Researcher: The binder covers a surface of strands, loops and a helical stretch on ADP-ribosylation factor from Theileria, where aromatic and aliphatic side chains lie among polar and acidic ones.

The target sequence: MKKSSTIHIFLCGLKGSGKTLLLYKTLIPKWENTNSEIKPTPLYNYEELKHNGKTLGLWDFSGDLVVRNIPNFVSRQVEVKGVVFVVNILDMNESKNTEVINWMCSLESESSLSYSRFVVIFNGANDLFRGENYDNFMKKLEPIRSRLGPRIMCKNVNTIKGLDDPGWPIVLDFIISQPSNPSKKSNKSKQ

The starting minibinder: MSEEKKLRYAFLLAVSVYAYAKENGIKLSPEIEKQYEEVRKGNADFEFLKSLLYMLAEAMANQ

Modelled complex:
């Protein structure tokens, strides 16, 4: 059977996480970021790009709770190799940490994503800053990391740099190297 | 290039989410039903489909 040419990747995160900025800085490296107000994603943005000879389909989903189930529906229509959560550590608290973790658990339990790799990108974290918000999030993340094992990666990525931040190509390569789910790939075009 | 794919994905999602809602007894407003009929008639562009998708997701969240 002919292999799908598009590798689908989810970008998830709360409002203000930097996920949409990461998407468009990846697409348009010289994009001027003086437009500091990126409007909230009303539902999703979908964009394609070439990376290492492969076509990536990036789904930038709204962080709005009201539409939180849309990624699950997309995962049932296309084979998703990676789920990326973008977390702005400098703009998080107990409530937001819990909300992100609950969202990750929801996607972890989605059967259509059972072969997907998961990534947590820490935007705003640097080597010298590991404040209380980071520690609290990592504690809440540990059960998910334990269940997923080698399927999950955590990486510091300054989203405003796009591909110029070396962490981002590492994340993309981690996702791209994931083997396709043979039982789901052949059936997704029928749904 | 990708604009055709964007439209196709929006259409497939709208149909899939609507079918799911009907199968699971989720109450859909008359406005949603009216807009979905336009989709069946072929009268829906990309923005119409995304707007309908938002309303469908909202209805499921409020069930």
């Amino acid at each position: 059977m002919k292999k799908s040419s598009t590798i689908h990747i989810f970008l998830c995160g709360l409002k203000g996480s930097g996920k949409t900025l990461l998407l468009y800085k990846t697409l348009i490296p010289k994009w001027e970021n003086t437009n500091s107000e990126i409007k909230p994603t009303p539902l999703y943005n979908y964009e394609e790009l070439k990376h290492n000879g492969k076509t990536l389909g990036l789904w930038d989903f709204s962080g709005d709770l009201v539409v939180r189930n849309i990624p699950n529906f997309v995962s049932r229509q296309v084979e998703v190799k990676g789920v990326v959560f973008v977390v702005n550590i400098l703009d998080m608290n107990e409530s937001k940490n819990t909300e992100v973790i609950n969202w990750m658990c929801s996607l972890e339990s989605e059967s259509s994503l059972s072969y997907s790799r998961f990534v947590v990108i820490f935007n705003g974290a640097n080597d010298l800053f590991r404040g209380e918000n980071y520690d609290n999030f990592m504690k809440k993340l540990e059960p998910i990391r334990s269940r997923l094992g080698p399927r999950i990666m955590c990486k510091n990525v300054n989203t405003i740099k796009g591909l110029d931040d070396p962490g981002w190509p590492i994340v993309l390569d981690f996702i791209i190297s994931q083997p396709s789910n043979p039982s789901k790939k052949s059936n997704k075009s029928k749904q | 290039m990708s604009e055709e794919k964007k439209l196709r994905y929006a259409f497939l999602l709208a149909v899939s989410v609507y079918a799911y809602a009907k199968e699971n007894g989720i109450k859909l407003s008359p406005e949603i039903e009216k807009q979905y009929e336009e989709v069946r008639k072929g009268n829906a562009d990309f923005e119409f489909l995304k707007s309908l998708l938002y309303m469908l997701a909202e209805a499921m969240a409020n069930q």

How do they meet?

Modeller: Binder helix 1 crosses the target's strands and reaches its helical Phe73 and Gln77. Helix 3 covers the target loops around Leu43 and Val66. All structures and outcomes here are computed predictions about the interface, not measurements.

Researcher: The first round makes A10M and L13F in helix 1. Ala10 grazes target Tyr44, while Leu13 nestles among target Tyr44, Trp59, Phe73 and Val74. What happens?

Modeller: The design ranks far lower than the start. Met10 reaches target Thr41 and Tyr44, and Phe13 adds target Leu43, Phe61 and Ile70 but leaves Phe73. The binder shifts, perhaps to accommodate the extra bulk, though neither change is isolated.

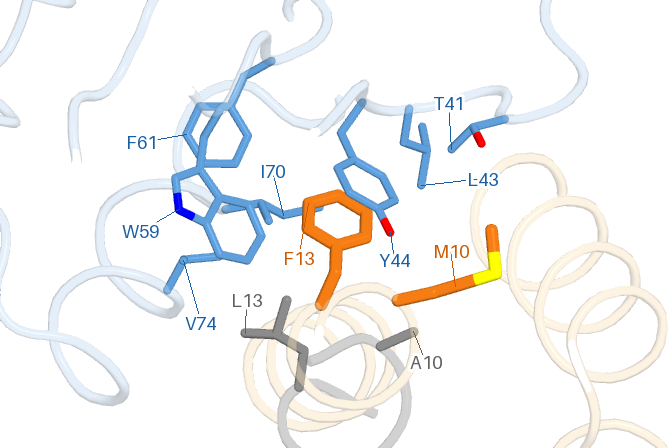
L13F and A10M near target Tyr44, Trp59 and Phe61, with old side chains gray, new ones orange and target residues blue. Only one of the repeated predictions is pictured each time, with dashes for its possible hydrogen bonds; only those that persist from model to model count as bonds in the text.

Researcher: What about A10L and L13I at those positions, plus L53Y in helix 3, where Leu53 rests on target Leu43?

Modeller: Predicted affinity is far lower, so the start stays. No reliable placement emerges, leaving no contacts to explain why.

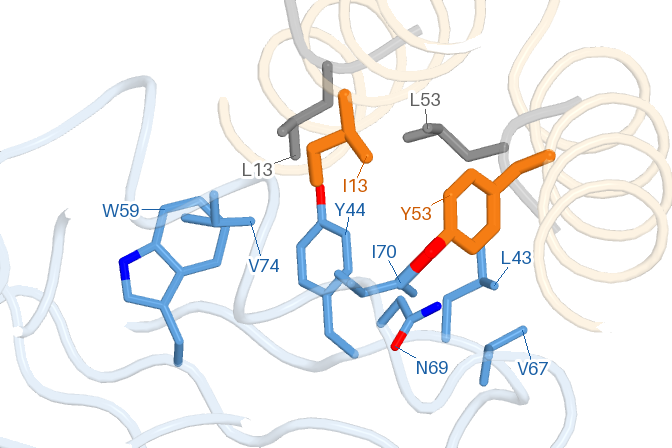
L13I and L53Y with target Leu43, Tyr44, Trp59 and Ile70.

Researcher: Glu58 in helix 3 leans on target Val66. How does E58N fare?

Modeller: It ranks lower. Asn58 still meets that valine, while distant binder Lys5 loses its hydrogen bond to target Thr6. Glutamate's length or charge may matter, but the local contacts don't explain the drop.

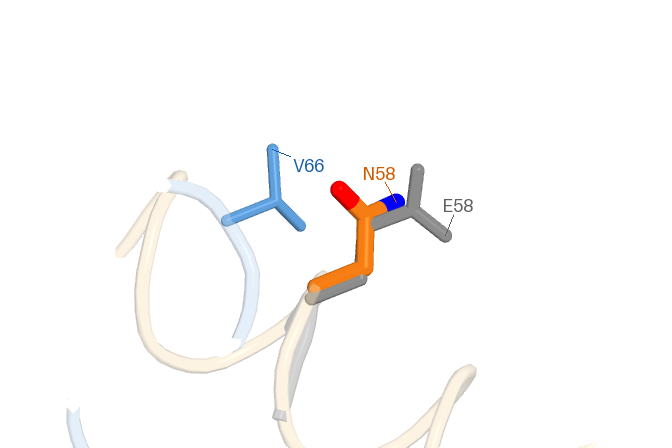
E58N beside target Val66.

Researcher: And S2L? Ser2, at the beginning of helix 1, only brushes target Glu48.

Modeller: This ranks higher and becomes the best design so far. Leu2 lies against target Tyr46 and Glu48, probably covering the ring and the glutamate's carbon chain as a small serine cannot.

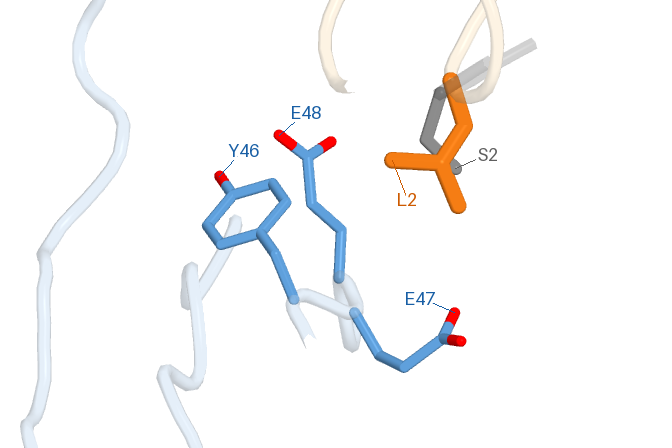
S2L with target Tyr46, Glu47 and Glu48.

Researcher: Glu38 in helix 2 has no lasting contact with the target. What does E38Q do?

Modeller: The ranking holds about level, and the change is not kept. Gln38 also stays clear of the target, which is likely why.

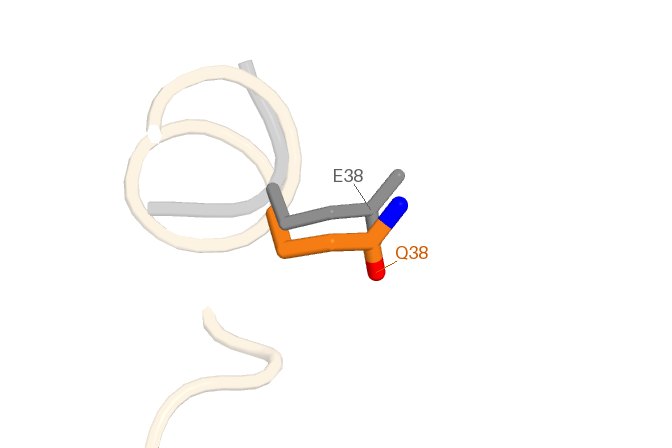
E38Q, with no target residue close enough to draw.

Researcher: Next come K6R, L12N and S16D in helix 1. Lys6 touches target Tyr46, hydrogen-bonds to its backbone and forms a salt bridge with target Glu47. Leu12 has no stable partner, and Ser16 hydrogen-bonds to target Gln77.

Modeller: Predicted affinity is higher, and all three carry forward. Arg6 keeps the hydrogen bond and salt bridge, Asp16 still bonds to target Gln77, and Asn12 adds a backbone hydrogen bond with that glutamine. Polar neighbours may suit its amide, but no single change can take the credit.

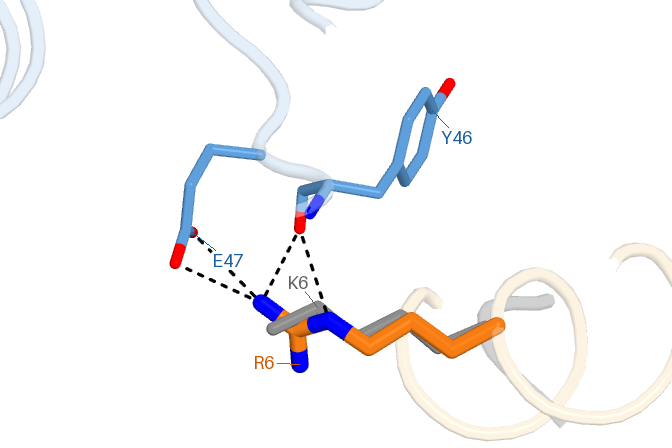
K6R with target Tyr46 and Glu47.

Researcher: What of L53V and A61Y in helix 3? Leu53 contacts target Leu43, and Ala61 target Val66.

Modeller: The pair ranks higher and joins the best design so far. Val53 touches target Ile70 as well as Leu43, and Tyr61 spans target Leu65 and Val66. Binder Lys50 also settles against target Tyr44, though binder Met60 slips off target Phe73. Broader nonpolar coverage plausibly explains the joint gain.

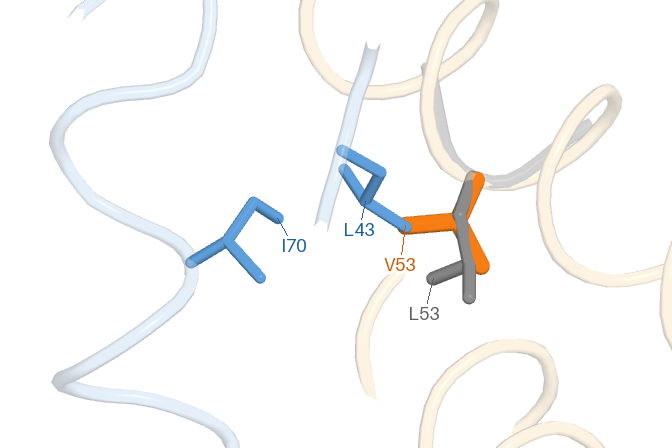
L53V with target Leu43 and Ile70.

Researcher: Phe46 in helix 3 just skims target Tyr44. How does F46D compare?

Modeller: It ranks about the same, so phenylalanine stays. Asp46 makes no persistent contact, suggesting that the ring's glancing touch contributes little.

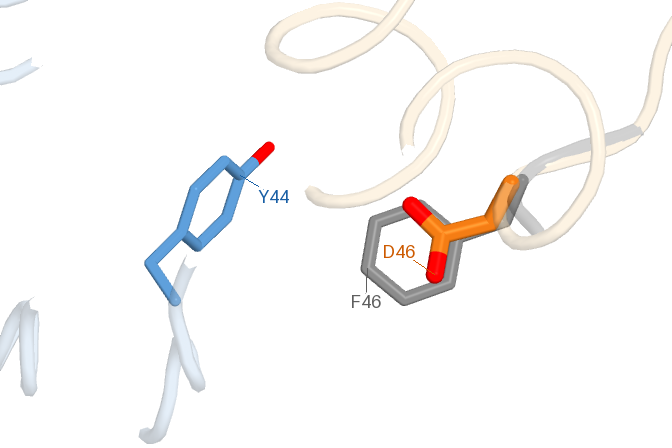
F46D near target Tyr44.

Researcher: Now Y54N and M60F. Binder Tyr54 lies on target Pro42 and Val67 and hydrogen-bonds to Asp64, while binder Met60 hardly reaches target Asn69 and Phe73.

Modeller: Predicted affinity is much lower, and both are dropped. Asn54 only grazes the target, and Phe60 finds no steady partner. Binder Asp16 loses its bond to target Gln77, and binder Ala57 its contact with target Ile70. Removing a ring that spans two loops is a plausible cause, although M60F may contribute.

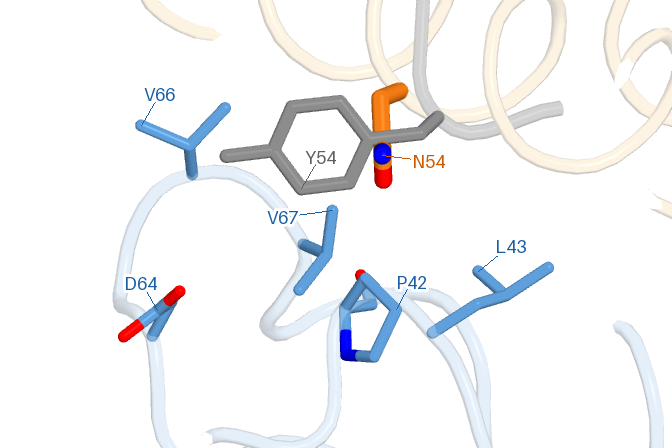
Y54N with target Pro42, Asp64 and Val67.

Researcher: What about L2R, K5Y and E58Q? Leu2 covers target Tyr46 and Glu48, Lys5 bonds to target Thr6 and pairs with Glu48, and Glu58 meets target Val66.

Modeller: That combination ranks lower and is set aside. Arg2 gains a salt bridge to target Glu48 but leaves Tyr46, Tyr5 holds nothing consistently, and Gln58 keeps its valine contact. The new charge pair apparently fails to repay the losses.

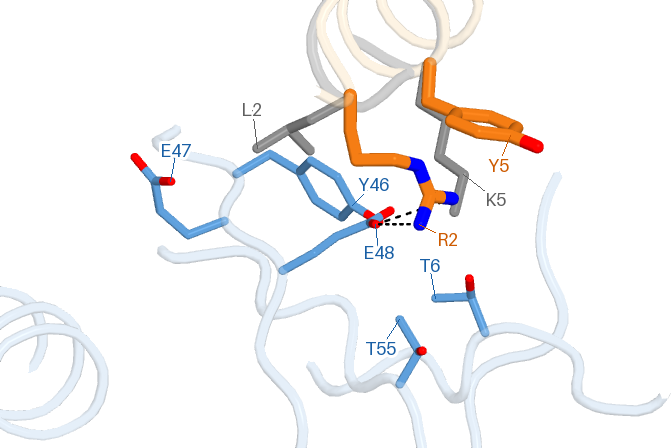
L2R and K5Y with target Thr6, Tyr46 and Glu48.

Researcher: And K27P together with F46D? Lys27 sits in a binder loop without a regular target partner, and binder Phe46 brushes target Tyr44.

Modeller: Predicted affinity is essentially unchanged, and neither is kept. Neither new residue engages the target, so both positions seem peripheral.

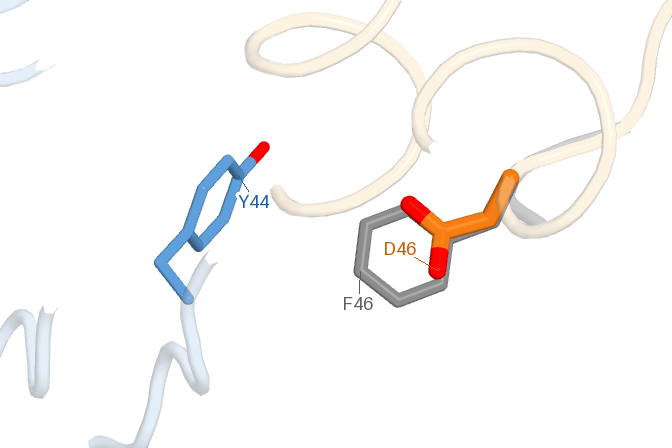
F46D beside target Tyr44.

Researcher: Then R6Q and V17H in helix 1. Arg6 bonds to the backbone of target Tyr46 and pairs with Glu47, while Val17 rests on target Phe73.

Modeller: This ranks far lower than the best design so far. Gln6 keeps the hydrogen bond but loses the salt bridge, His17 touches target Ile70 and Phe73, and helix 3 contacts rearrange. The missing charge, a polar ring on a hydrophobic patch, or both could be responsible.

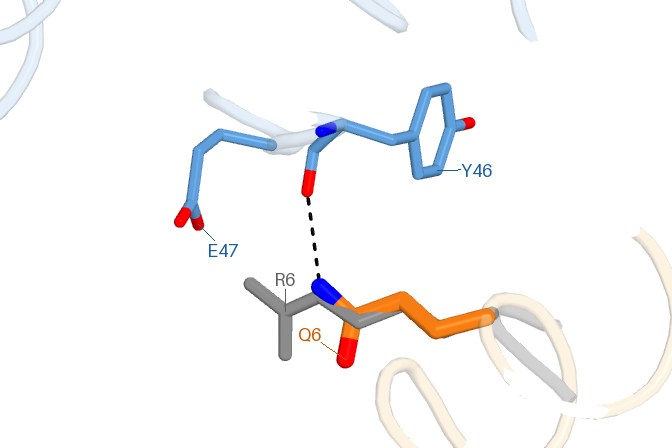
R6Q with target Tyr46 and Glu47.

Researcher: Binder Leu13 now sits against target Phe73 and Val74. What does L13N do alone?

Modeller: Predicted affinity is far lower, so leucine stays. The variant has no dependable pose. Asparagine is close to leucine in size, so the likely trouble is burying a polar amide against nonpolar side chains.

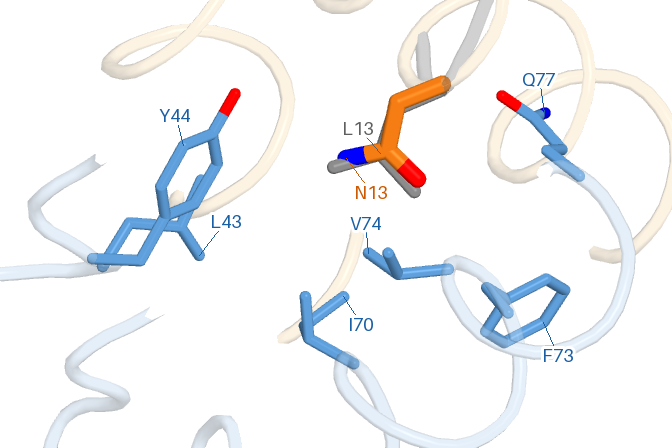
L13N laid onto the earlier design's pose, with target Ile70, Phe73 and Val74.

Researcher: How about L2I and Y54H? Leu2 contacts target Tyr46 and Glu48, and Tyr54 target Pro42, Val67 and Asp64.

Modeller: They rank about even with the best design so far and are not adopted. Ile2 keeps both partners and adds target Glu47, while His54 retains only target Val67. A ring here may matter more than tyrosine's hydrogen bond, unless Ile2 masks a loss.

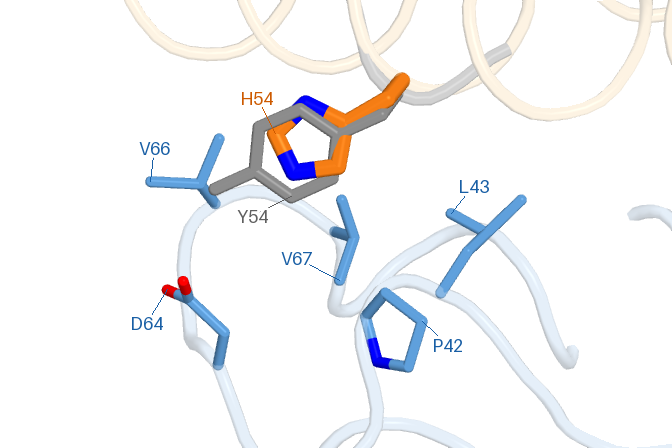
Y54H with target Pro42, Asp64 and Val67.

Researcher: Consider N12Q, V17Y and M60F. Asn12 has its backbone bond with target Gln77, Val17 touches target Phe73, and Met60 skims target Asn69 and Phe73.

Modeller: Together they rank lower and are discarded. Gln12 touches target Gln77 without the bond, Tyr17 bonds to target Asn69 and meets Ile70 and Phe73, and Phe60 stays unengaged. Binder Asp16 also loses its bond, and helix 3 sheds contacts with target Pro42 and Tyr44, so larger side chains may disturb more than they add.

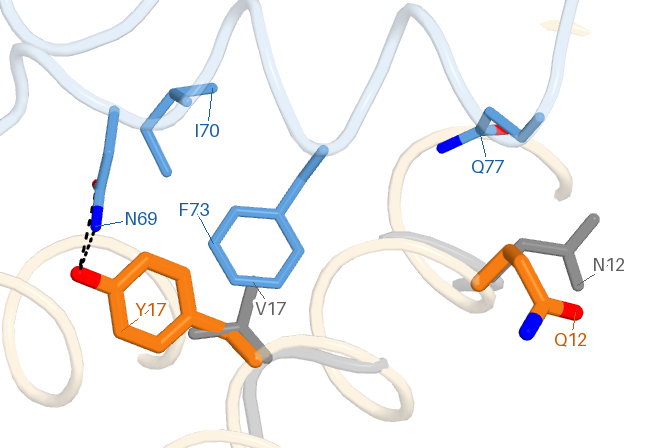
V17Y and N12Q with target Asn69, Ile70, Phe73 and Gln77.

Researcher: And N12D alone, replacing that same asparagine bonded to target Gln77?

Modeller: Predicted affinity scarcely moves, and asparagine stays. Asp12 keeps the backbone hydrogen bond, which probably suits either of these similarly shaped residues.

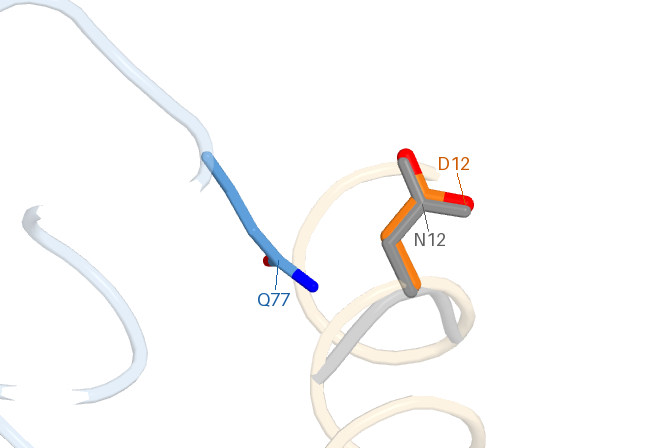
N12D beside target Gln77.

Researcher: Which design is best overall?

Modeller: The one carrying S2L, K6R, L12N, S16D, L53V and A61Y. It ranks far higher than the start, and its interface is predicted with confidence.

Its sequence: MLEEKRLRYAFNLAVDVYAYAKENGIKLSPEIEKQYEEVRKGNADFEFLKSLVYMLAEAMYNQ

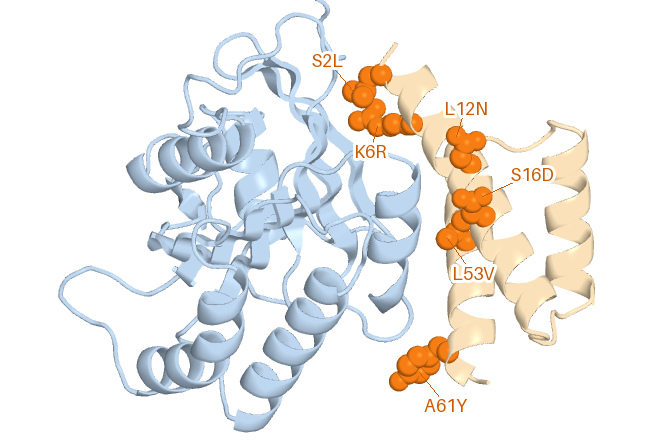
The whole final complex, with the target pale blue, the binder pale orange and side chains that differ from the start as orange spheres.

Researcher: So what does this target want from a binder?

Modeller: Along helix 1, the predictions favor an aliphatic residue at position 2 over target Tyr46, and positive charges at 5 and 6 facing target Glu48 and Glu47. They favor compact, nonpolar Leu13 and Val17 against target Phe73, with short polar residues at 12 and 16 beside target Gln77. Binder Tyr9 and Tyr20 also lie on target aromatics, though no round varies them.

On helix 3, they favor Val53 together with Tyr61, a ring at 54 over target Val67, and glutamate at 58. Binder positions 27, 38 and 46 appear tolerant. Avoid a polar residue like asparagine at 13. Judging only from combined changes, also avoid extra bulk at 10, 13 or 17, losing the charges at 5 and 6, or removing the ring at 54.